Student: The target is a TusA family sulfurtransferase from Thermoprotei: MKVKELDLRHASAGCASHPIIMLSSMMSSIASEGVDEIRIVFREEDIPKDALKLFLSKYNYFVENFEKISEGTLRVVARKRD

The starting binder is a nanobody, numbered sequentially along its chain: QVQLVESGGGLVQPGGSLRLSCAASGFTISDYWMYWVRQAPGKGPEWLSHMSPGTGSTKYTDSVKGRFTISRDNAKNTLYLQMNSLKPDDTAVYYCVAIYLWDLDAKYWGQGTQVTVSS

Predicted starting complex, target first:
Amino acid sequence: MKVKELDLRHASAGCASHPIIMLSSMMSSIASEGVDEIRIVFREEDIPKDALKLFLSKYNYFVENFEKISEGTLRVVARKRD
Amino acid sequence: QVQLVESGGGLVQPGGSLRLSCAASGFTISDYWMYWVRQAPGKGPEWLSHMSPGTGSTKYTDSVKGRFTISRDNAKNTLYLQMNSLKPDDTAVYYCVAIYLWDLDAKYWGQGTQVTVSS
């Protein structure tokens, strides 16, 4: 079982200025690597959870749960469905 | 059909100000992540600032923080970038970019507007 963990709360020094750009640039690679489960920590102000859920399903990753880490910050767990 | 048209670029002296506009048609900008991106000759794109859908939360890259201000006018369906204290290093083509809230791969670019800051 291959798991990919992402933390989209990073300071944006030298990278794309918004977590959406970072995430969308990575998804093709993640899917092609045969990743079975994705775990993402993110701020709701950066990406609304329903938009993230829909986006992940486009790549066949289906949300198991969202867990509140702190105020305005969630962790999502999504698993690939074949 | 989605269209973004930038305007307001031009030649300005160091220390001057410009206000860029991005008129959007075919969609409602408050449903989109709205970005300003610039590209100087021979360099990769630099993502300067953005405005989130709905609430309109803003973020800026360090090189423009405190000098540039992003804003929007939902009634005119227009995004703005107020650029103050311009430096020669700000010389670039400036693009407006929209990313659809409900399809994060759907990205739309304007044609760009040239900003030239000459000493």
């Amino acid at each position: 079982m291959k798991v990919k963990e992402l933390d989209l709360r990073h300071a944006s020094a030298g990278c794309a200025s918004h977590p959406i750009i970072m995430l969308s640039s990575m998804m093709s690679s993640i899917a092609s690597e045969g990743v079975d489960e994705i775990r993402i920590v993110f701020r709701e102000e950066d990406i609304p959870k329903d938009a993230l859920k829909l986006f992940l399903s486009k790549y066949n990753y289906f949300v198991e749960n969202f867990e509140k880490i702190s105020e305005g910050t969630l962790r999502v767990v999504a698993r690939k469905r074949d | 059909q989605v269209q973004l048209v930038e305007s307001g670029g031009g030649l300005v002296q160091p220390g001057g100000s410009l206000r860029l506009s991005c008129a959007a048609s075919g969609f409602t900008i408050s449903d989109y992540w709205m970005y300003w991106v610039r590209q100087a000759p021979g360099k990769g794109p630099e993502w300067l600032s953005h405005m989130s859908p709905g609430t309109g939360s803003t973020k800026y890259t360090d090189s423009v923080k405190g000098r540039f201000t992003i804003s929007r006018d939902n009634a005119k369906n227009t995004l703005y970038l107020q650029m103050n204290s311009l430096k020669p290093d700000d010389t670039a083509v400036y693009y407006c970019v929209a990313i659809y809230l409900w399809d994060l791969d759907a990205k739309y670019w304007g044609q760009g507007t040239q900003v030239t800051v000459s000493s």

Where do they meet?

Tutor: Mostly on the target's helices. The binder's CDR3 covers a hydrophobic patch including target Ile20, Ile21, Ala51 and Phe55, and makes polar contacts with target Ser24, Lys58 and Tyr59. CDR1 and CDR2 meet His18 in a target loop. Every structure and binding change here is a computational prediction, unconfirmed by measurement.

Student: Each variant is compared with its parent, the best design so far. What happens with the binder substitutions serine 57 to glycine and isoleucine 99 to aspartate?

Tutor: Predicted binding is reduced. Binder Ser57 has no lasting contact, but Ile99 rests against target Ile20 and Ile21. The variant cannot be placed reliably, and a charge beside those hydrophobic residues is a plausible cause.

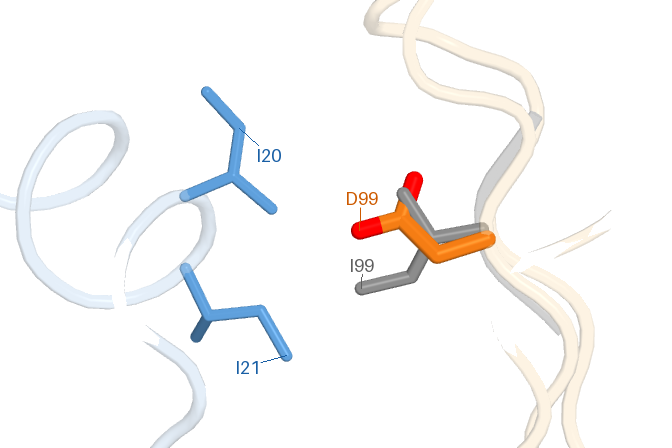
Isoleucine 99 to aspartate near target Ile20 and Ile21, with the old side chain gray, the new one orange and target residues blue. Each close-up shows one of several predicted models, with close polar atoms joined by dashes; the discussion ignores those that don't recur across predictions.

Student: What about tyrosine 35 to arginine with tryptophan 102 to tyrosine?

Tutor: That variant ranks worse. In the parent, Tyr35 hydrogen-bonds to target His18, while Trp102 lies across target Asp50, Ala51 and Leu54. A smaller ring might cover less of that helix, but no dependable structure emerges, and either substitution could be responsible.

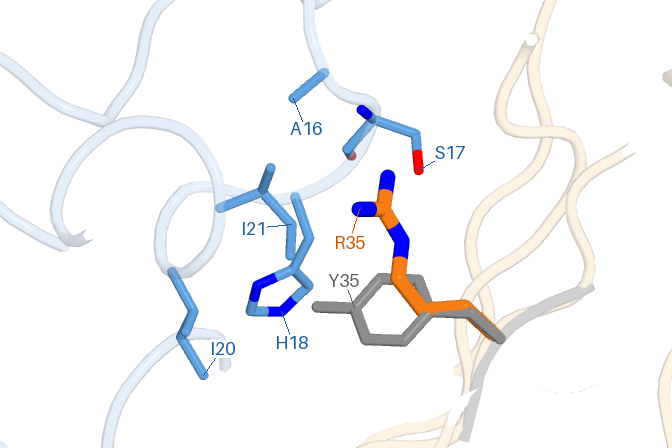
Tyrosine 35 to arginine, overlaid on the parent's pose near target His18, Ile20 and Ile21.

Student: And leucine 101 to tyrosine with lysine 107 to alanine?

Tutor: It is expected to be a weaker binder. Binder Leu101 touches target Pro48, and binder Lys107 lies against target Ile21 while hydrogen-bonding to Ser24. Alanine's side chain cannot make that bond, which may matter, though the variant's placement is uncertain.

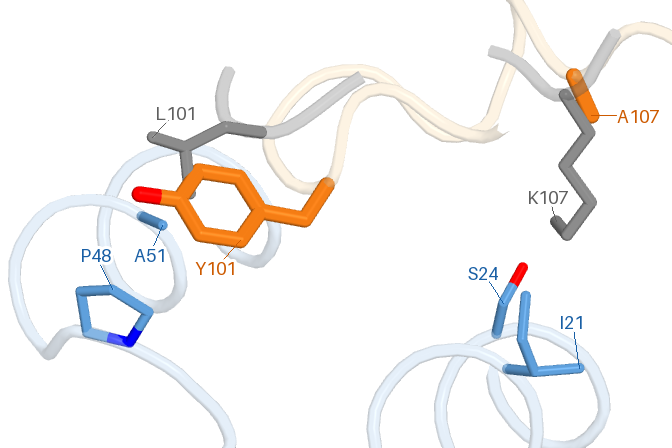
Leucine 101 to tyrosine and lysine 107 to alanine, with target Ile21, Ser24, Pro48 and Ala51.

Student: How does tyrosine 35 to glycine fare with leucine 101 to valine?

Tutor: Predicted binding is essentially unchanged, so the parent stays. Binder Val101 still reaches target Pro48, but Gly35 gives up target His18, and binder Trp102 loses target Leu54. The tyrosine's contacts appear dispensable here.

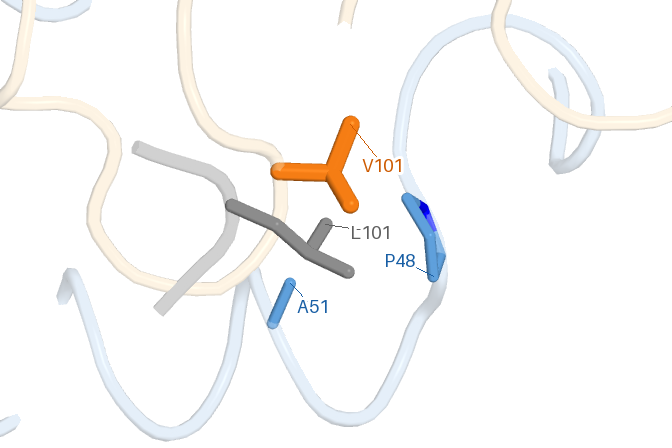
Leucine 101 to valine beside target Pro48 and Ala51.

Student: What of leucine 104 to proline with lysine 107 to histidine?

Tutor: The variant ranks lower, with no clear binding mode. The parent's Leu104 sits against target Ile20 and Phe55. Proline may distort CDR3 by restricting its backbone, and histidine may lack lysine's reach toward target Ser24.

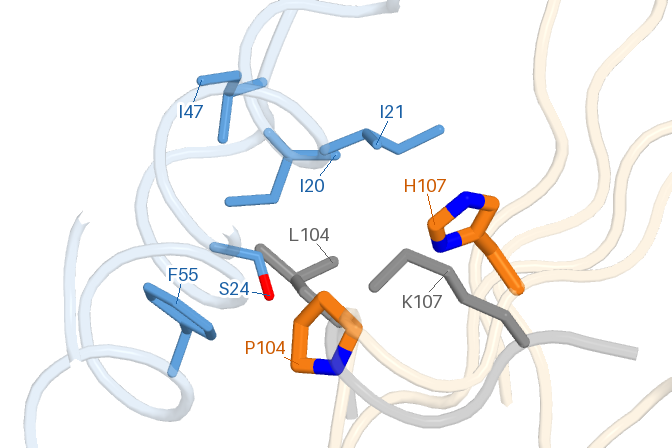
Leucine 104 to proline and lysine 107 to histidine, with target Ile20, Ile21, Ser24 and Phe55.

Student: Suppose we change tyrosine 35 to aspartate and lysine 59 to phenylalanine?

Tutor: It ranks about the same, and neither substitution is kept. Binder Asp35 retains a hydrogen bond to target His18 without the ring's packing. Binder position 59 stays peripheral, grazing target Glu45 before and Ser17 after.

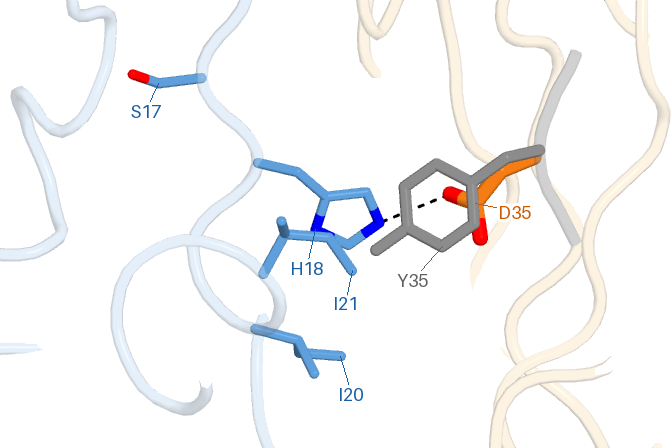
Tyrosine 35 to aspartate near target Ser17, His18, Ile20 and Ile21.

Student: What do aspartate 103 to tyrosine and aspartate 105 to leucine do?

Tutor: Together they reduce predicted binding. Both binder aspartates form salt bridges with target Lys58, and Asp105 also hydrogen-bonds to target Tyr59. The new contacts are unresolved, but removing both negative partners of that lysine is probably costly.

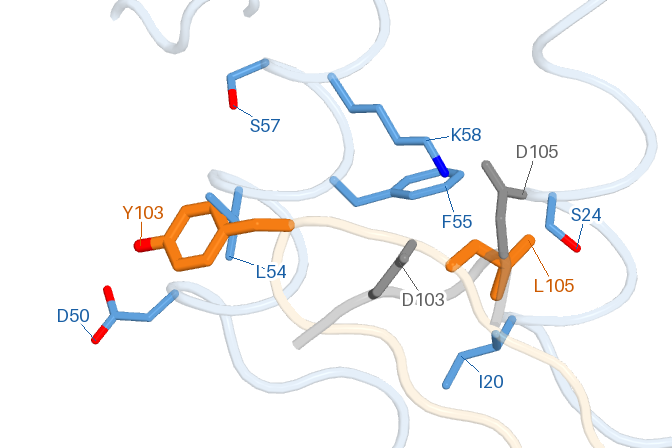
Aspartate 103 to tyrosine and aspartate 105 to leucine, overlaid on the parent's pose near target Phe55 and Lys58.

Student: And leucine 104 to glutamate with aspartate 105 to glutamate?

Tutor: This one ranks worse and yields no trustworthy complex. Binder position 105 keeps its charge but lengthens, while 104 brings a carboxylate to where leucine meets target Ile20 and Phe55. I suspect the latter, since stripping water from a charge is expensive.

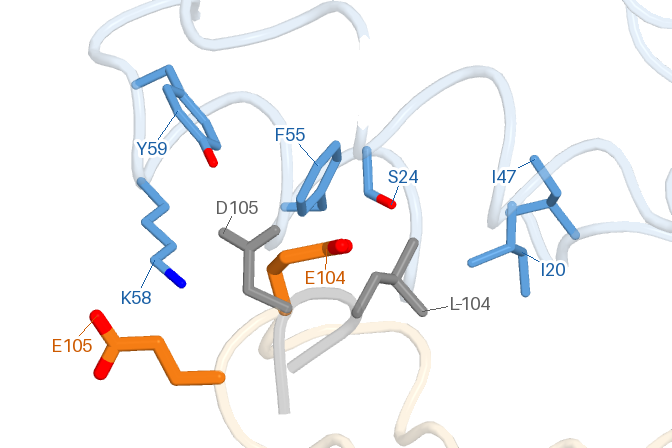
Leucine 104 to glutamate and aspartate 105 to glutamate, overlaid on the parent's pose near target Ile20, Phe55 and Lys58.

Student: How about leucine 104 to phenylalanine with lysine 107 to arginine?

Tutor: Predicted binding is greatly improved, and this becomes the parent. Binder Phe104 keeps target Ile20 and Phe55 and adds Ile47, Ala51 and Leu52, suggesting that the ring fills a hydrophobic pocket more completely. Binder Arg107 preserves lysine's contacts and adds a hydrogen bond to the backbone of target Ile21. Binder Asp105 also gains one to target Ser24. The substitutions arrive together, so neither can take sole credit.

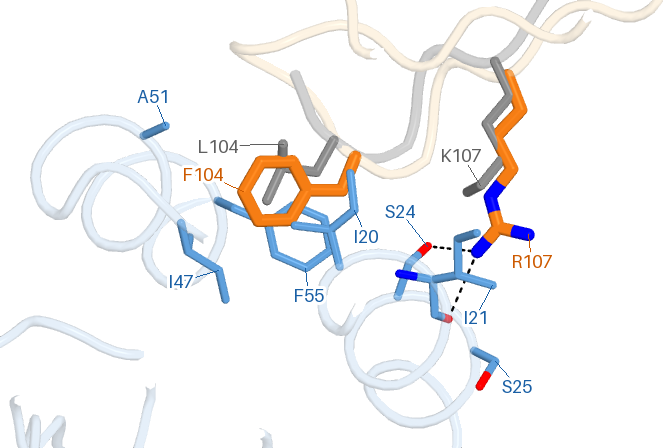
Leucine 104 to phenylalanine and lysine 107 to arginine, with target Ile20, Ile21, Ser24, Ile47 and Phe55.

Student: From that parent, what about phenylalanine 104 to glutamate and aspartate 105 to lysine?

Tutor: The variant ranks far lower. Its position on the target is unclear, but chemistry suggests two problems: glutamate puts a charge in the ring's hydrophobic pocket, and lysine replaces a salt bridge to target Lys58 with possible repulsion.

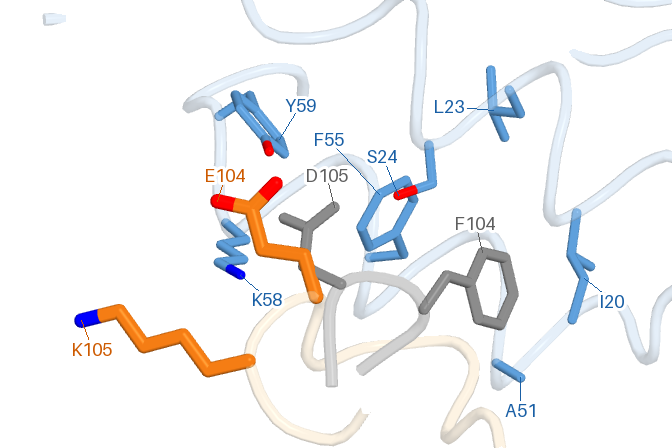
Phenylalanine 104 to glutamate and aspartate 105 to lysine, overlaid on the parent's pose near target Ile20, Phe55 and Lys58.

Student: And tyrosine 35 to tryptophan with arginine 107 to aspartate?

Tutor: It is expected to be a much weaker binder, and has no reliable pose. Tryptophan may crowd target His18 and Ile21, where tyrosine fits. Aspartate's short side chain cannot donate arginine's hydrogen bonds to target Ile21 and Ser24.

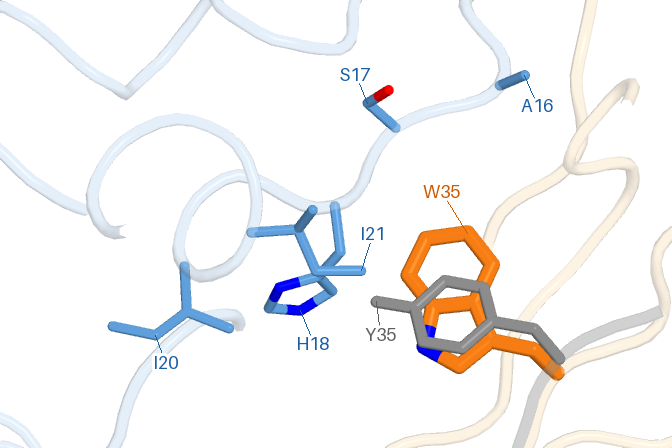
Tyrosine 35 to tryptophan near target His18, Ile20 and Ile21.

Student: What comes of isoleucine 99 to valine with tryptophan 102 to tyrosine?

Tutor: Predicted binding is reduced. Binder Val99 keeps target Ile20 but loses Ile21, while binder Tyr102 keeps target Leu54 but loses Asp50 and Ala51. Both substitutions preserve chemical character while shrinking the side chain, so lost coverage is the likely explanation.

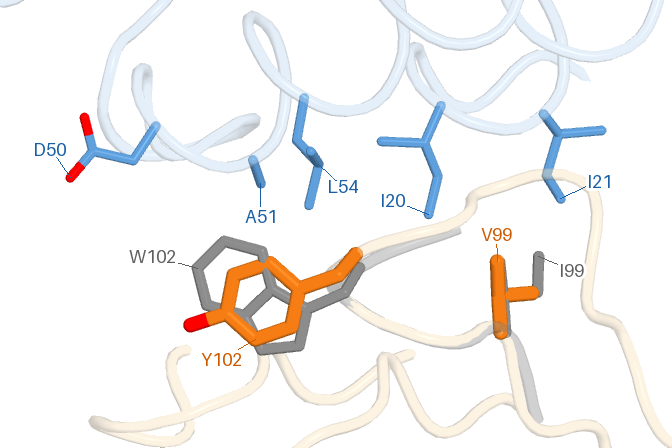
Isoleucine 99 to valine and tryptophan 102 to tyrosine, with target Ile20, Ile21, Asp50, Ala51 and Leu54.

Student: What about serine 30 to threonine with glycine 54 to tyrosine?

Tutor: It ranks better, and both substitutions carry forward into the new parent. These binder positions, in CDR1 and CDR2 respectively, make no persistent contact with the target before or after, so the contacts do not explain the gain.

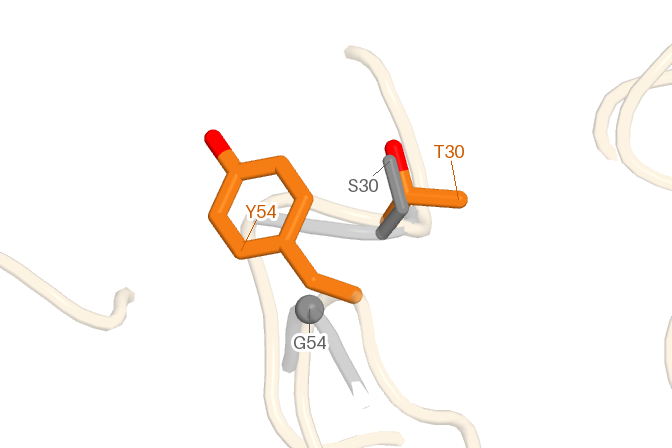
Serine 30 to threonine and glycine 54 to tyrosine, with no target residue close enough to draw.

Student: How does leucine 101 to tyrosine do with phenylalanine 104 to leucine?

Tutor: It ranks far worse. In this parent, Phe104 contacts target Ile20, Leu23, Ile47, Ala51, Leu52 and Phe55, whereas leucine reaches only Ile20 and Ala51. Binder Tyr101 holds target Pro48 but loses Ala51. The binder's Trp33, Tyr35 and His50 also shed packing, although Trp33 picks up target Asp46. An underfilled pocket is plausible, but Tyr101 appears in an earlier losing variant too.

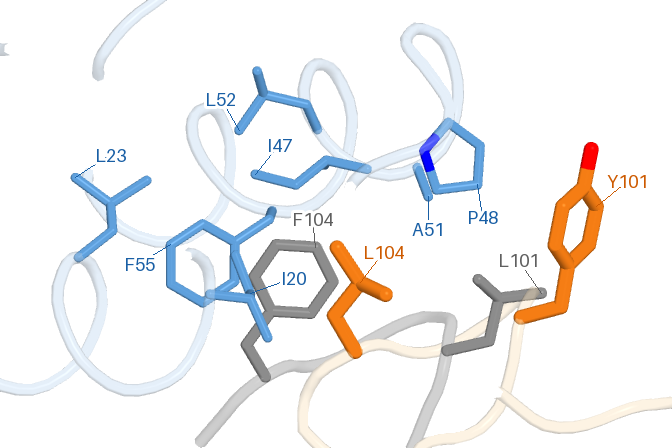
Leucine 101 to tyrosine and phenylalanine 104 to leucine, with target Ile20, Pro48, Ala51 and Phe55.

Student: And phenylalanine 104 to tryptophan with aspartate 105 to tyrosine?

Tutor: Predicted binding is sharply reduced, and the binder shifts. Its Trp104 lies against target Ser24, Phe55 and Tyr59, as though too large for the pocket. Its Tyr105 holds no stable contact, forfeiting aspartate's salt bridge and hydrogen bonds. Elsewhere, binder Trp33 trades target Ile20 and Pro48 for Asp46, and binder Leu101 gains target His18 and Ile20.

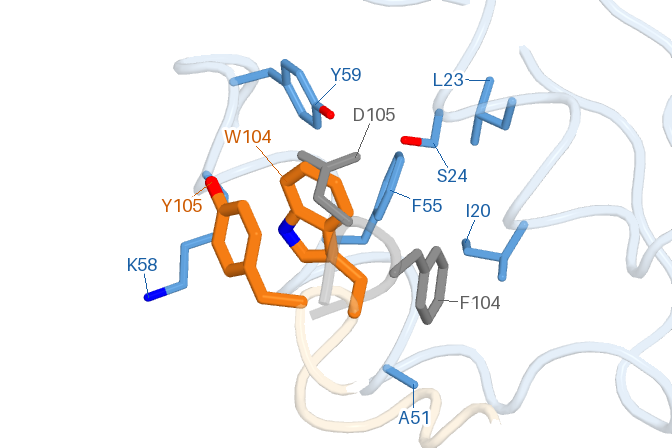
Phenylalanine 104 to tryptophan and aspartate 105 to tyrosine, with target Ser24, Phe55, Lys58 and Tyr59.

Student: What happens with tryptophan 33 to threonine and histidine 50 to tryptophan?

Tutor: A much weaker binder is expected. The parent's Trp33 hydrogen-bonds to target His18 and nestles against it, Ile20 and Pro48, while binder His50 also touches that histidine. Threonine could leave a gap and the new tryptophan could crowd the loop, but there is no convincing structure to tell which.

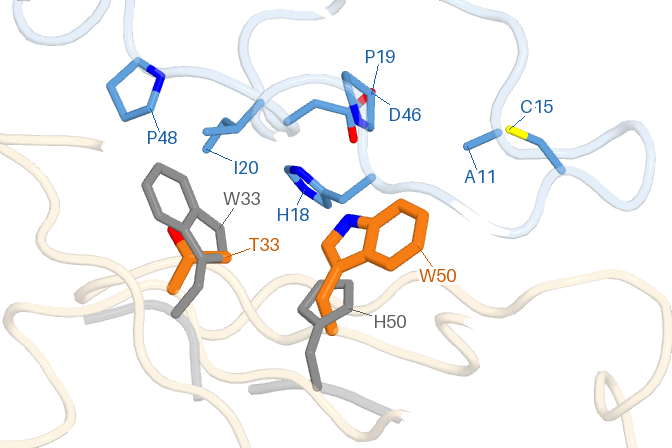
Tryptophan 33 to threonine and histidine 50 to tryptophan, with target His18, Ile20 and Pro48.

Student: What of isoleucine 99 to leucine with arginine 107 to methionine?

Tutor: That pair ranks much lower. Binder Leu99, like valine, keeps target Ile20 but misses Ile21, hinting that shape matters as well as size. Binder Met107 only brushes target Ile21, losing the hydrogen bonds to its backbone and to Ser24. Binder Leu101 also slips off target Ala51.

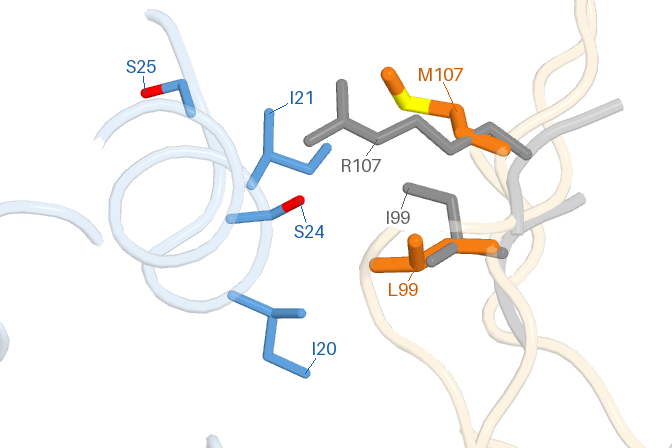
Isoleucine 99 to leucine and arginine 107 to methionine, with target Ile20, Ile21 and Ser24.

Student: And lysine 59 to arginine with phenylalanine 104 to tyrosine?

Tutor: Predicted binding is greatly reduced, leaving the pose in doubt. Binder Lys59 merely skims target Cys15, Glu45 and Asp46, so suspicion falls on binder Tyr104, whose hydroxyl may find neither room nor a partner in the pocket. A contribution from arginine cannot be excluded.

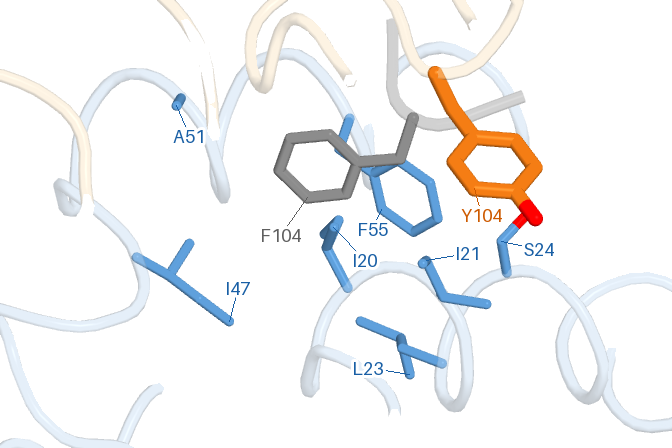
Phenylalanine 104 to tyrosine among target Ile20, Leu23, Ile47, Ala51 and Phe55.

Student: Which design is best overall?

Tutor: The one combining serine 30 to threonine, glycine 54 to tyrosine, leucine 104 to phenylalanine and lysine 107 to arginine. It ranks far better than the start, and its interface is confidently predicted.

Its sequence is: QVQLVESGGGLVQPGGSLRLSCAASGFTITDYWMYWVRQAPGKGPEWLSHMSPYTGSTKYTDSVKGRFTISRDNAKNTLYLQMNSLKPDDTAVYYCVAIYLWDFDARYWGQGTQVTVSS

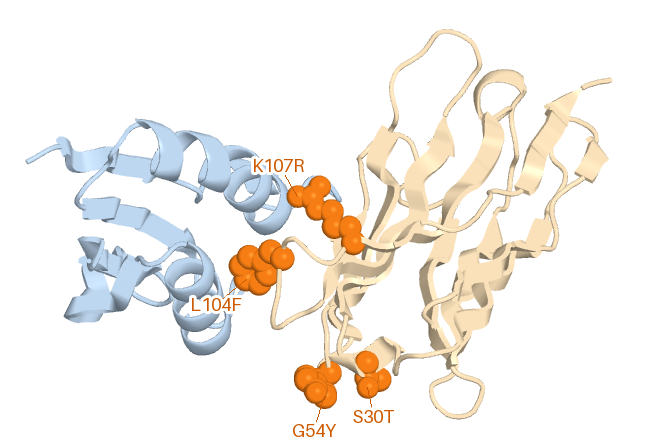
The final complex, with the target pale blue, the binder pale orange and side chains that differ from the start as orange spheres.

Student: So what does this target want from a binder?

Tutor: The predictions favor a closely fitted hydrophobic center with polar contacts around it. At binder position 104, that means phenylalanine in the pocket lined by target Ile20, Leu23, Ile47, Ala51, Leu52 and Phe55. Around it, they favor binder aspartates at 103 and 105 facing target Lys58, and arginine at 107 bonding to target Ser24 and the Ile21 backbone.

The binder's Ile99, Trp102, Trp33 and His50 supply further packing, with a modest aliphatic side chain at 101. Position 35 tolerates smaller residues, and Thr30 with Tyr54 is favored for reasons the contacts leave open.

The predictions argue against charge, a hydroxyl or extra bulk at 104, against removing the acids or the hydrogen-bond donor at 107, and against trimming the side chains at 33, 99 and 102. Because every variant carries paired substitutions, each single-position preference remains an inference.